Client: The target is an archaeal winged helix-turn-helix transcriptional regulator: MKSDNSLRKLEGLHTAETATERLGISRQSALNMLSKLKKEGYVTVSGGGRRKRLYKITMRKQRPREKGMFDIINKYSPMKIAEWYDHQVHGTYGPEEALVDALQTNSFRVILASMRLFSHITDWSKLYRLAKEKDCWQKVGALYDVARLSFKIKRMPRRYYHNGHGRWRKLSQLKKKNFPQISEKWHVYIPFNQKDLEEMR

The starting minibinder is: MKNLTKEEKEEIEEELEELHGELHKIRKNPEKKEELIKESKEKLIELIRKILEPEEAKALKKVIEEVDYEESLDVVMYVLSKAPQ

A model of the two together, with the target as the first chain:
Amino acid sequence: MKSDNSLRKLEGLHTAETATERLGISRQSALNMLSKLKKEGYVTVSGGGRRKRLYKITMRKQRPREKGMFDIINKYSPMKIAEWYDHQVHGTYGPEEALVDALQTNSFRVILASMRLFSHITDWSKLYRLAKEKDCWQKVGALYDVARLSFKIKRMPRRYYHNGHGRWRKLSQLKKKNFPQISEKWHVYIPFNQKDLEEMR
Amino acid sequence: MKNLTKEEKEEIEEELEELHGELHKIRKNPEKKEELIKESKEKLIELIRKILEPEEAKALKKVIEEVDYEESLDVVMYVLSKAPQ
Repeated sequence: MKSDNSLRKLEGLHTAETATERLGISRQSALNMLSKLKKEGYVTVSGGGRRKRLYKITMRKQRPREKGMFDIINKYSPMKIAEWYDHQVHGTYGPEEALVDALQTNSFRVILASMRLFSHITDWSKLYRLAKEKDCWQKVGALYDVARLSFKIKRMPRRYYHNGHGRWRKLSQLKKKNFPQISEKWHVYIPFNQKDLEEMR
Repeated sequence: MKNLTKEEKEEIEEELEELHGELHKIRKNPEKKEELIKESKEKLIELIRKILEPEEAKALKKVIEEVDYEESLDVVMYVLSKAPQ
């Protein structure tokens, strides 16, 4: 009963400090409650180490988290993304799936962070099929060319490496032509610049 | 949480991408780091007021103030992803 009222007060995103303030209890008591709620499935935790921990608290009991897009990105990318997209994964889920899913987010930061996944692509045929199903092969091609400017990645098989269609596409909401030769080749607006790529090294 | 049009959601995402770009300015100017972060977080707080009702925005403002700047960007992107059309 008291835990249910406390959970309702906490629903949303918190740090340990904001949860402590919201509850009006000691920091240690707040941490103990968050730990208990996590075990009960009401709290998902992200961050840690050098990053501040974030606690996602919901009235709906969360199922045990399965490996997903953010897990794959955060494993390989120096740019860590707080886990704000959640989905169930059934069967095989690897860098190919995560890269296509990242492109579907249209999120500047998620897509930028996902560039390191190209170093871990092992099945170009799968990547091609997944991207064609989502009508985003132009975006994959552009992102691949940009990634090769900064990272050592295996060469895309020649049969997939072809110019984009006549339509222009945006990686995110910004209509910028950074890397103009790559942008024109694929007909894709590229919103991040050389400085962004340096962060990905 | 407010009902946002597709156009409003896209505009907010564009503002978030520009605020990501502030990371470059912050890194280039370590002597002004705290000032630049404060200014950028103030813009993030204005942005969440476009997404959230006043009570929700007040609560999230405290989270934004507590986390580092990169984390605050991810927090706001998360909130935007939950906004109904």

Consultant: Every structure and outcome here is computed, and none comes from measurement.

Client: What does D74E do to the binder?

Consultant: It is predicted to be deleterious. D74, in helix 4, forms salt bridges with target R51 and R109, lies against I81 and A82, and hydrogen-bonds to the A82 backbone. The variant has no reliable modelled placement. Glutamate keeps the charge, so its extra length probably fits this network poorly.

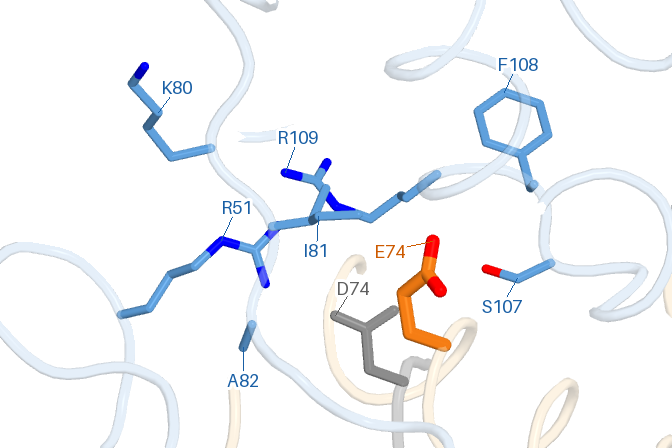
D74E near target R51, A82 and R109, with the old side chain gray, the new one orange and target residues blue. In every panel, a dashed line is a polar contact in that particular model; some don't hold up in repeat predictions, and the text doesn't count them.

Client: And E66Y, in helix 3?

Consultant: The calculation strongly disfavors it. E66 rests against target T18, close to the like charge of target E17. Tyrosine would remove that repulsion, yet the binder's position becomes uncertain, perhaps because the ring is too bulky.

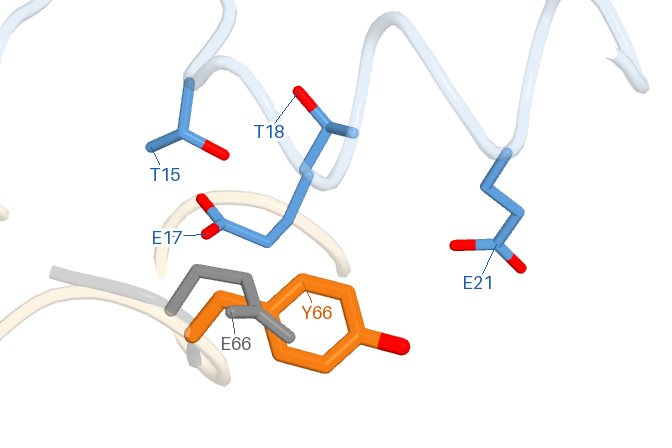
E66Y overlaid on the earlier pose, near target T15, E17, T18 and E21.

Client: How does Y78D fare?

Consultant: This variant is expected to be a weaker binder. Y78, in helix 4, contacts target L13, K56 and W84 and hydrogen-bonds to K56. Aspartate could in principle pair with that lysine, but no convincing complex emerges. The lost aromatic packing is a likely cause.

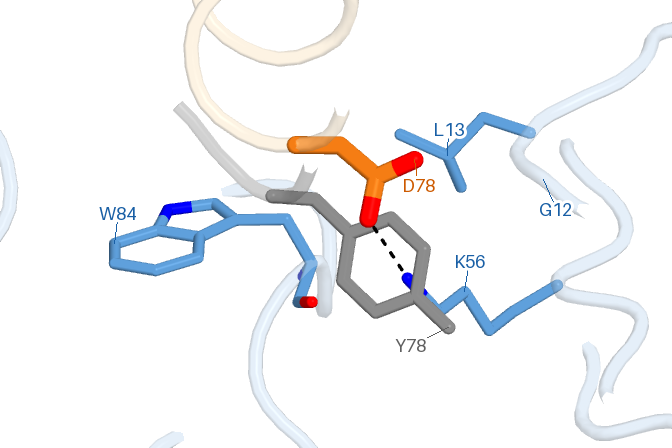
Y78D with target G12, L13, K56 and W84.

Client: What about E18A+R27E, both in helix 1?

Consultant: The pair is predicted to be deleterious. Binder E18 has no steady partner, whereas R27 forms a salt bridge with target E199. Reversing that charge plausibly causes repulsion, though the new contacts are uncertain and the mutations are not separated.

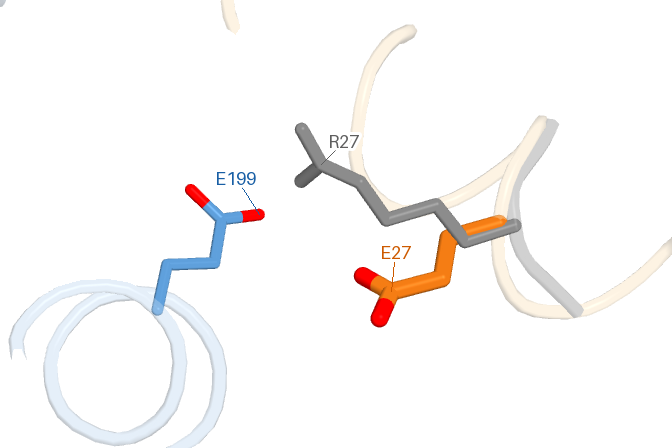
R27E overlaid on the earlier pose, beside target E199.

Client: What happens with K62L?

Consultant: It is disfavored by the calculation. K62, in helix 3, makes a salt bridge with target E21. Leucine cannot supply that charge, which may be why the variant finds no well-defined position.

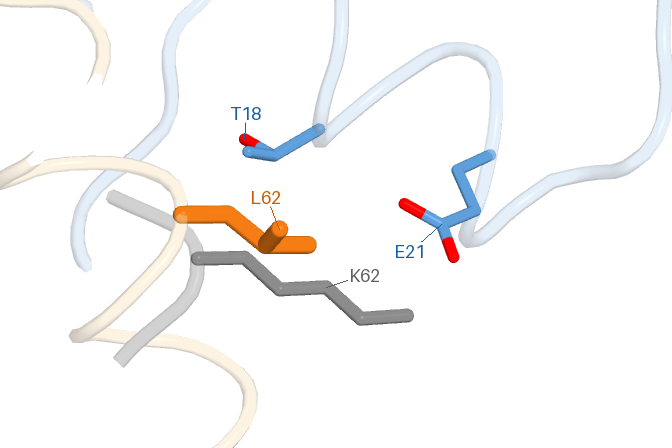
K62L near target T18 and E21.

Client: And E70D+M77Q, in helix 4?

Consultant: Together they are expected to give a weaker binder. Both original residues meet target R109, E70 through a salt bridge and M77 through packing. The variant's complex is too uncertain to interpret, and this pair alone cannot show which mutation is responsible.

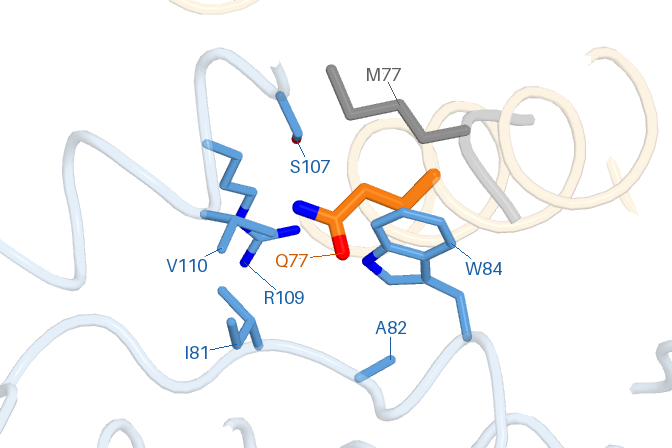
M77Q near target I81, W84 and R109.

Client: How about H24Y+L73D?

Consultant: That combination is predicted to be deleterious. H24, in helix 1, touches target K195 and D196 and hydrogen-bonds to D196 and E199. Binder L73, in helix 4, leans on target R109. Tyrosine may disrupt the hydrogen bonds, or aspartate may sacrifice nonpolar packing, but there is no dependable structure to support either explanation.

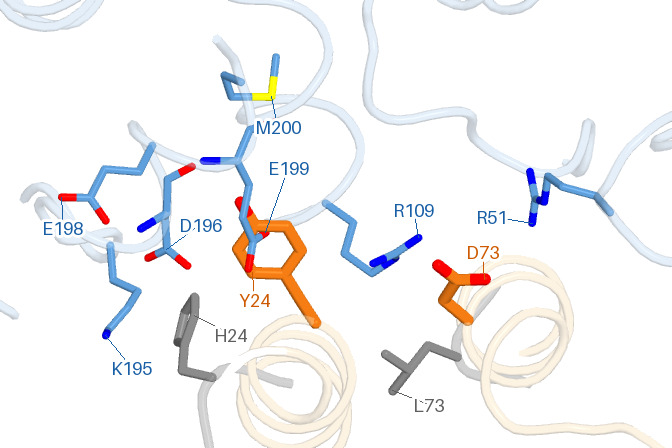
H24Y+L73D overlaid on the earlier pose, near target R109, K195, D196 and E199.

Client: What does K62Y give?

Consultant: A much weaker binder is expected, with no settled orientation. Like leucine, tyrosine gives up the salt bridge to target E21. Both results suggest that the positive charge matters, and the ring's bulk may add a further cost.

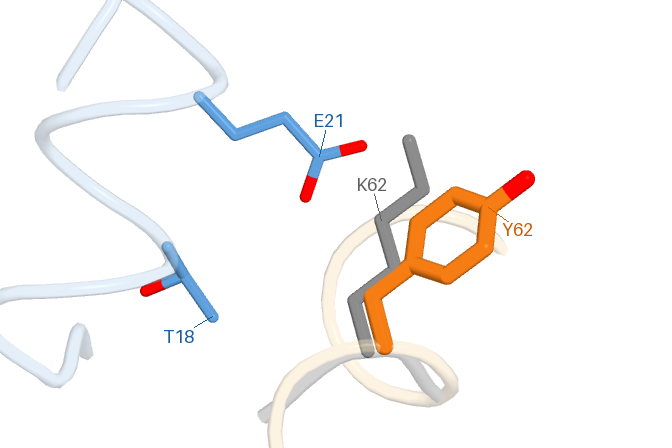
K62Y overlaid on the earlier pose, near target T18 and E21.

Client: And H20Y?

Consultant: It is strongly disfavored by the calculation. H20, in helix 1, sits against target F108 and R109 and hydrogen-bonds to R109. The variant cannot be placed reliably. Presumably the larger ring cannot reproduce this combination of close fit and hydrogen bonding.

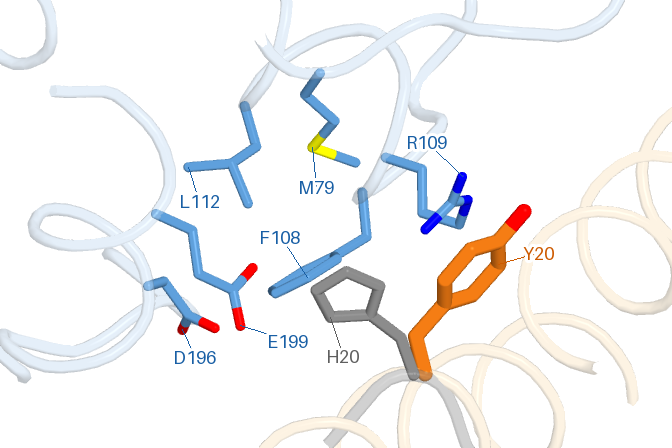
H20Y overlaid on the earlier pose, near target M79, F108, R109 and L112.

Client: What about E70D by itself?

Consultant: It is predicted to be beneficial, and replaces the starting design as the parent sequence. E70 forms a salt bridge with target R109. The shorter D70 pairs with target R51 instead, while its backbone hydrogen-bonds to R109. Elsewhere, binder H20 gains contact with target M79, and binder V67 with target L54, suggesting a closer fit. This also points to M77Q as the liability in E70D+M77Q.

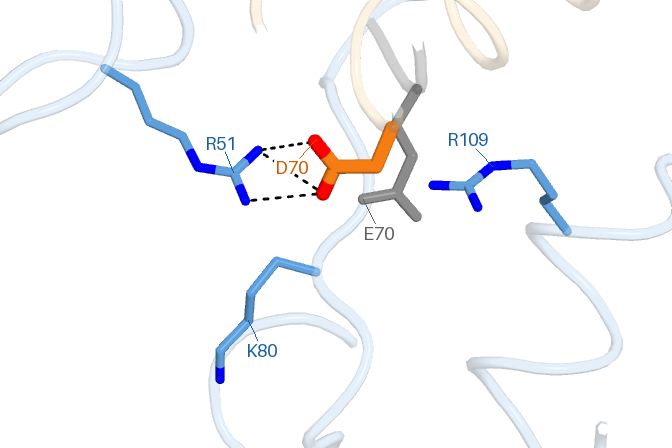
E70D with target R51, K80 and R109.

Client: On that parent sequence, how does A59I+E71Q do?

Consultant: The calculation disfavors it. A59, in helix 3, only grazes target R22, while E71, in helix 4, lies against target R51 and forms a salt bridge with it. The new arrangement is unresolved, and either added bulk or lost charge could be responsible.

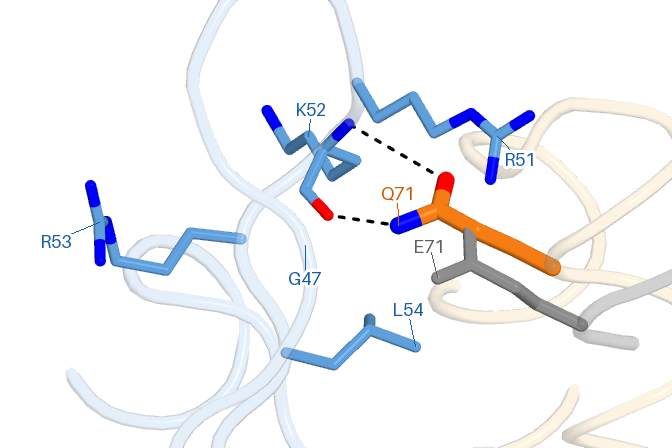
E71Q near target R51, K52 and L54.

Client: And K6T+M77N?

Consultant: This pair is predicted to be strongly deleterious. K6, in helix 1, is near the like charge of target K170, and in the parent sequence M77 contacts target F108. No trustworthy complex results. Both variants with a polar amide at position 77 fare poorly, suggesting that methionine's nonpolar packing matters, although K6T may contribute here.

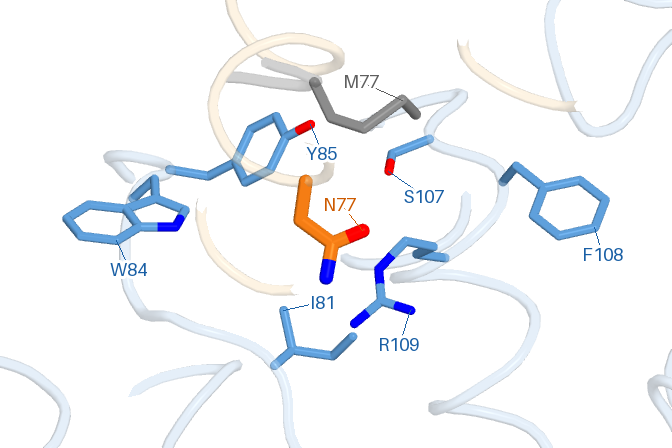
M77N overlaid on the earlier pose, near target W84, F108 and R109.

Client: What does E14Q+V63K do?

Consultant: It is expected to make a weaker binder. In helix 1, Q14 keeps the contact that E14 has with target L174. In helix 3, V63 packs against target H14, whereas K63 only brushes target L13 and W84. The salt bridge between binder D68 and target R51 also disappears. The contacts cast more suspicion on V63K, but no variant isolates it.

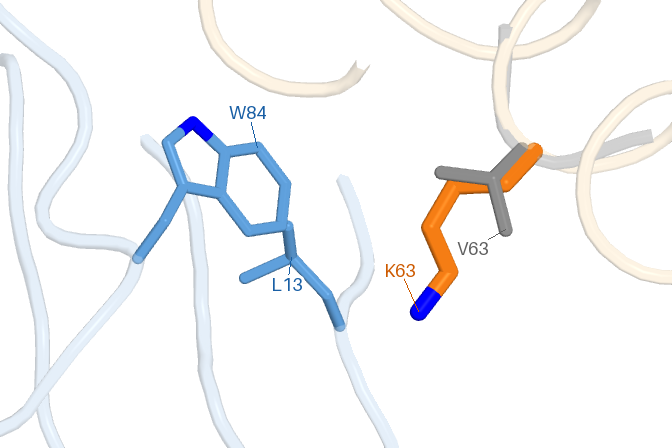
V63K near target L13 and W84, with the earlier binder overlaid on the new pose.

Client: What about E71Q as the only mutation to the parent sequence?

Consultant: It is predicted to be deleterious. Glutamine has a similar shape but cannot form the salt bridge to target R51, and the binder's placement becomes doubtful. The charge appears useful in this background, so A59I is not needed to explain the earlier decline.

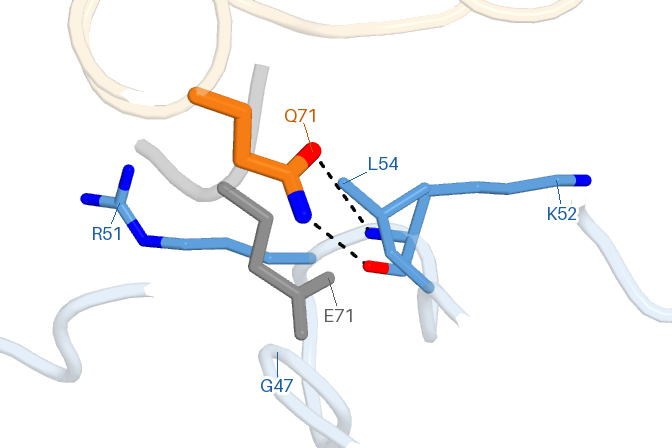
E71Q with target G47, R51, K52 and L54.

Client: And L23R+E71Q?

Consultant: This variant is strongly favored by the calculation and becomes the parent sequence. L23, in helix 1, scarcely reaches target R109 and E199. R23 forms a salt bridge with E199, despite approaching the positive R109. Binder Q71 still rests on target R51 and, in place of the salt bridge, hydrogen-bonds to the target's K52 backbone.

Other contacts shift too. Binder E17 gains packing with target Q173 and a hydrogen bond to the L174 backbone, while binder E66 loses packing with target T15. Binder D70 now lies against target R109, giving up its backbone hydrogen bond to that residue and its bridge to R51.

Since E71Q without it is disfavored, L23R accounts for the turnaround, perhaps by anchoring helix 1 well enough to make the charge at position 71 dispensable. Whether Q71 is preferable to E71 alongside R23 remains unknown.

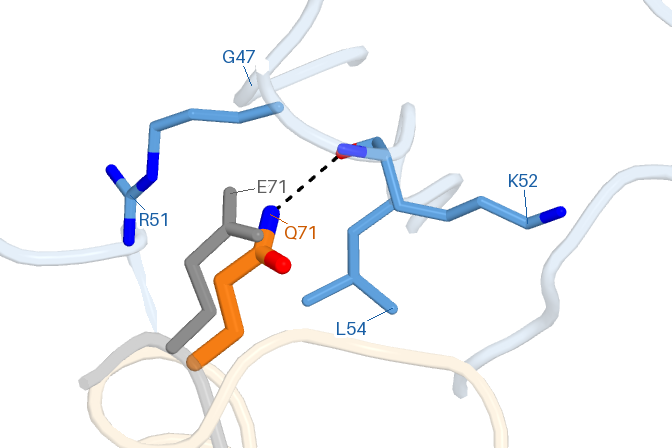
E71Q in the L23R+E71Q variant, near target G47, R51, K52 and L54.

Client: Which design ranks highest overall?

Consultant: The one carrying L23R+E70D+E71Q, which is expected to be a much stronger binder than the start: MKNLTKEEKEEIEEELEELHGERHKIRKNPEKKEELIKESKEKLIELIRKILEPEEAKALKKVIEEVDYDQSLDVVMYVLSKAPQ

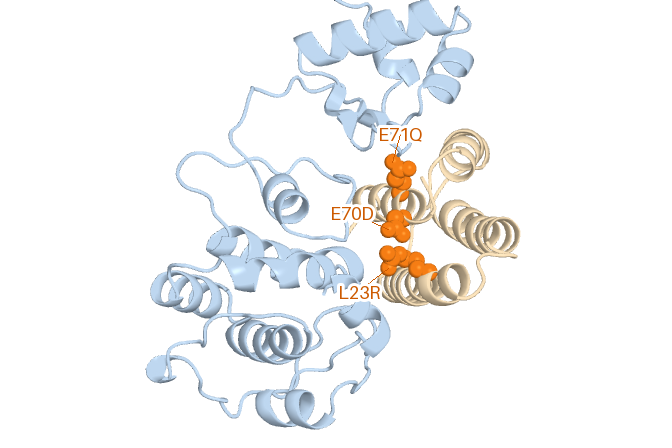
The final complex, with the target pale blue, the binder pale orange and the L23R, E70D and E71Q side chains as orange spheres.

Client: What does this target want from a binder?

Consultant: The predictions favor matched charges around closely fitting side chains. In helix 1, that means R23 and R27 facing target E199, H20 against target F108 and R109, and H24 hydrogen-bonding to target D196. Binder E17 engages the target's S172 to L174 loop, though no variant tests it. In helix 3, they favor a positive K62 opposite target E21 and probably a compact nonpolar residue at 63.

In helix 4, they prefer aspartate to glutamate at both 70 and 74, near target R109, along with aromatic Y78 against target L13, K56 and W84, and probably nonpolar residues at 73 and 77. Glutamine at 71 is favored only alongside R23.

The predictions argue against tyrosine at binder positions 20, 62 and 66, removing the charge at 62, and aspartate at 78. Paired mutations also suggest avoiding charge reversal at 27, lysine at 63 and polar amides at 77.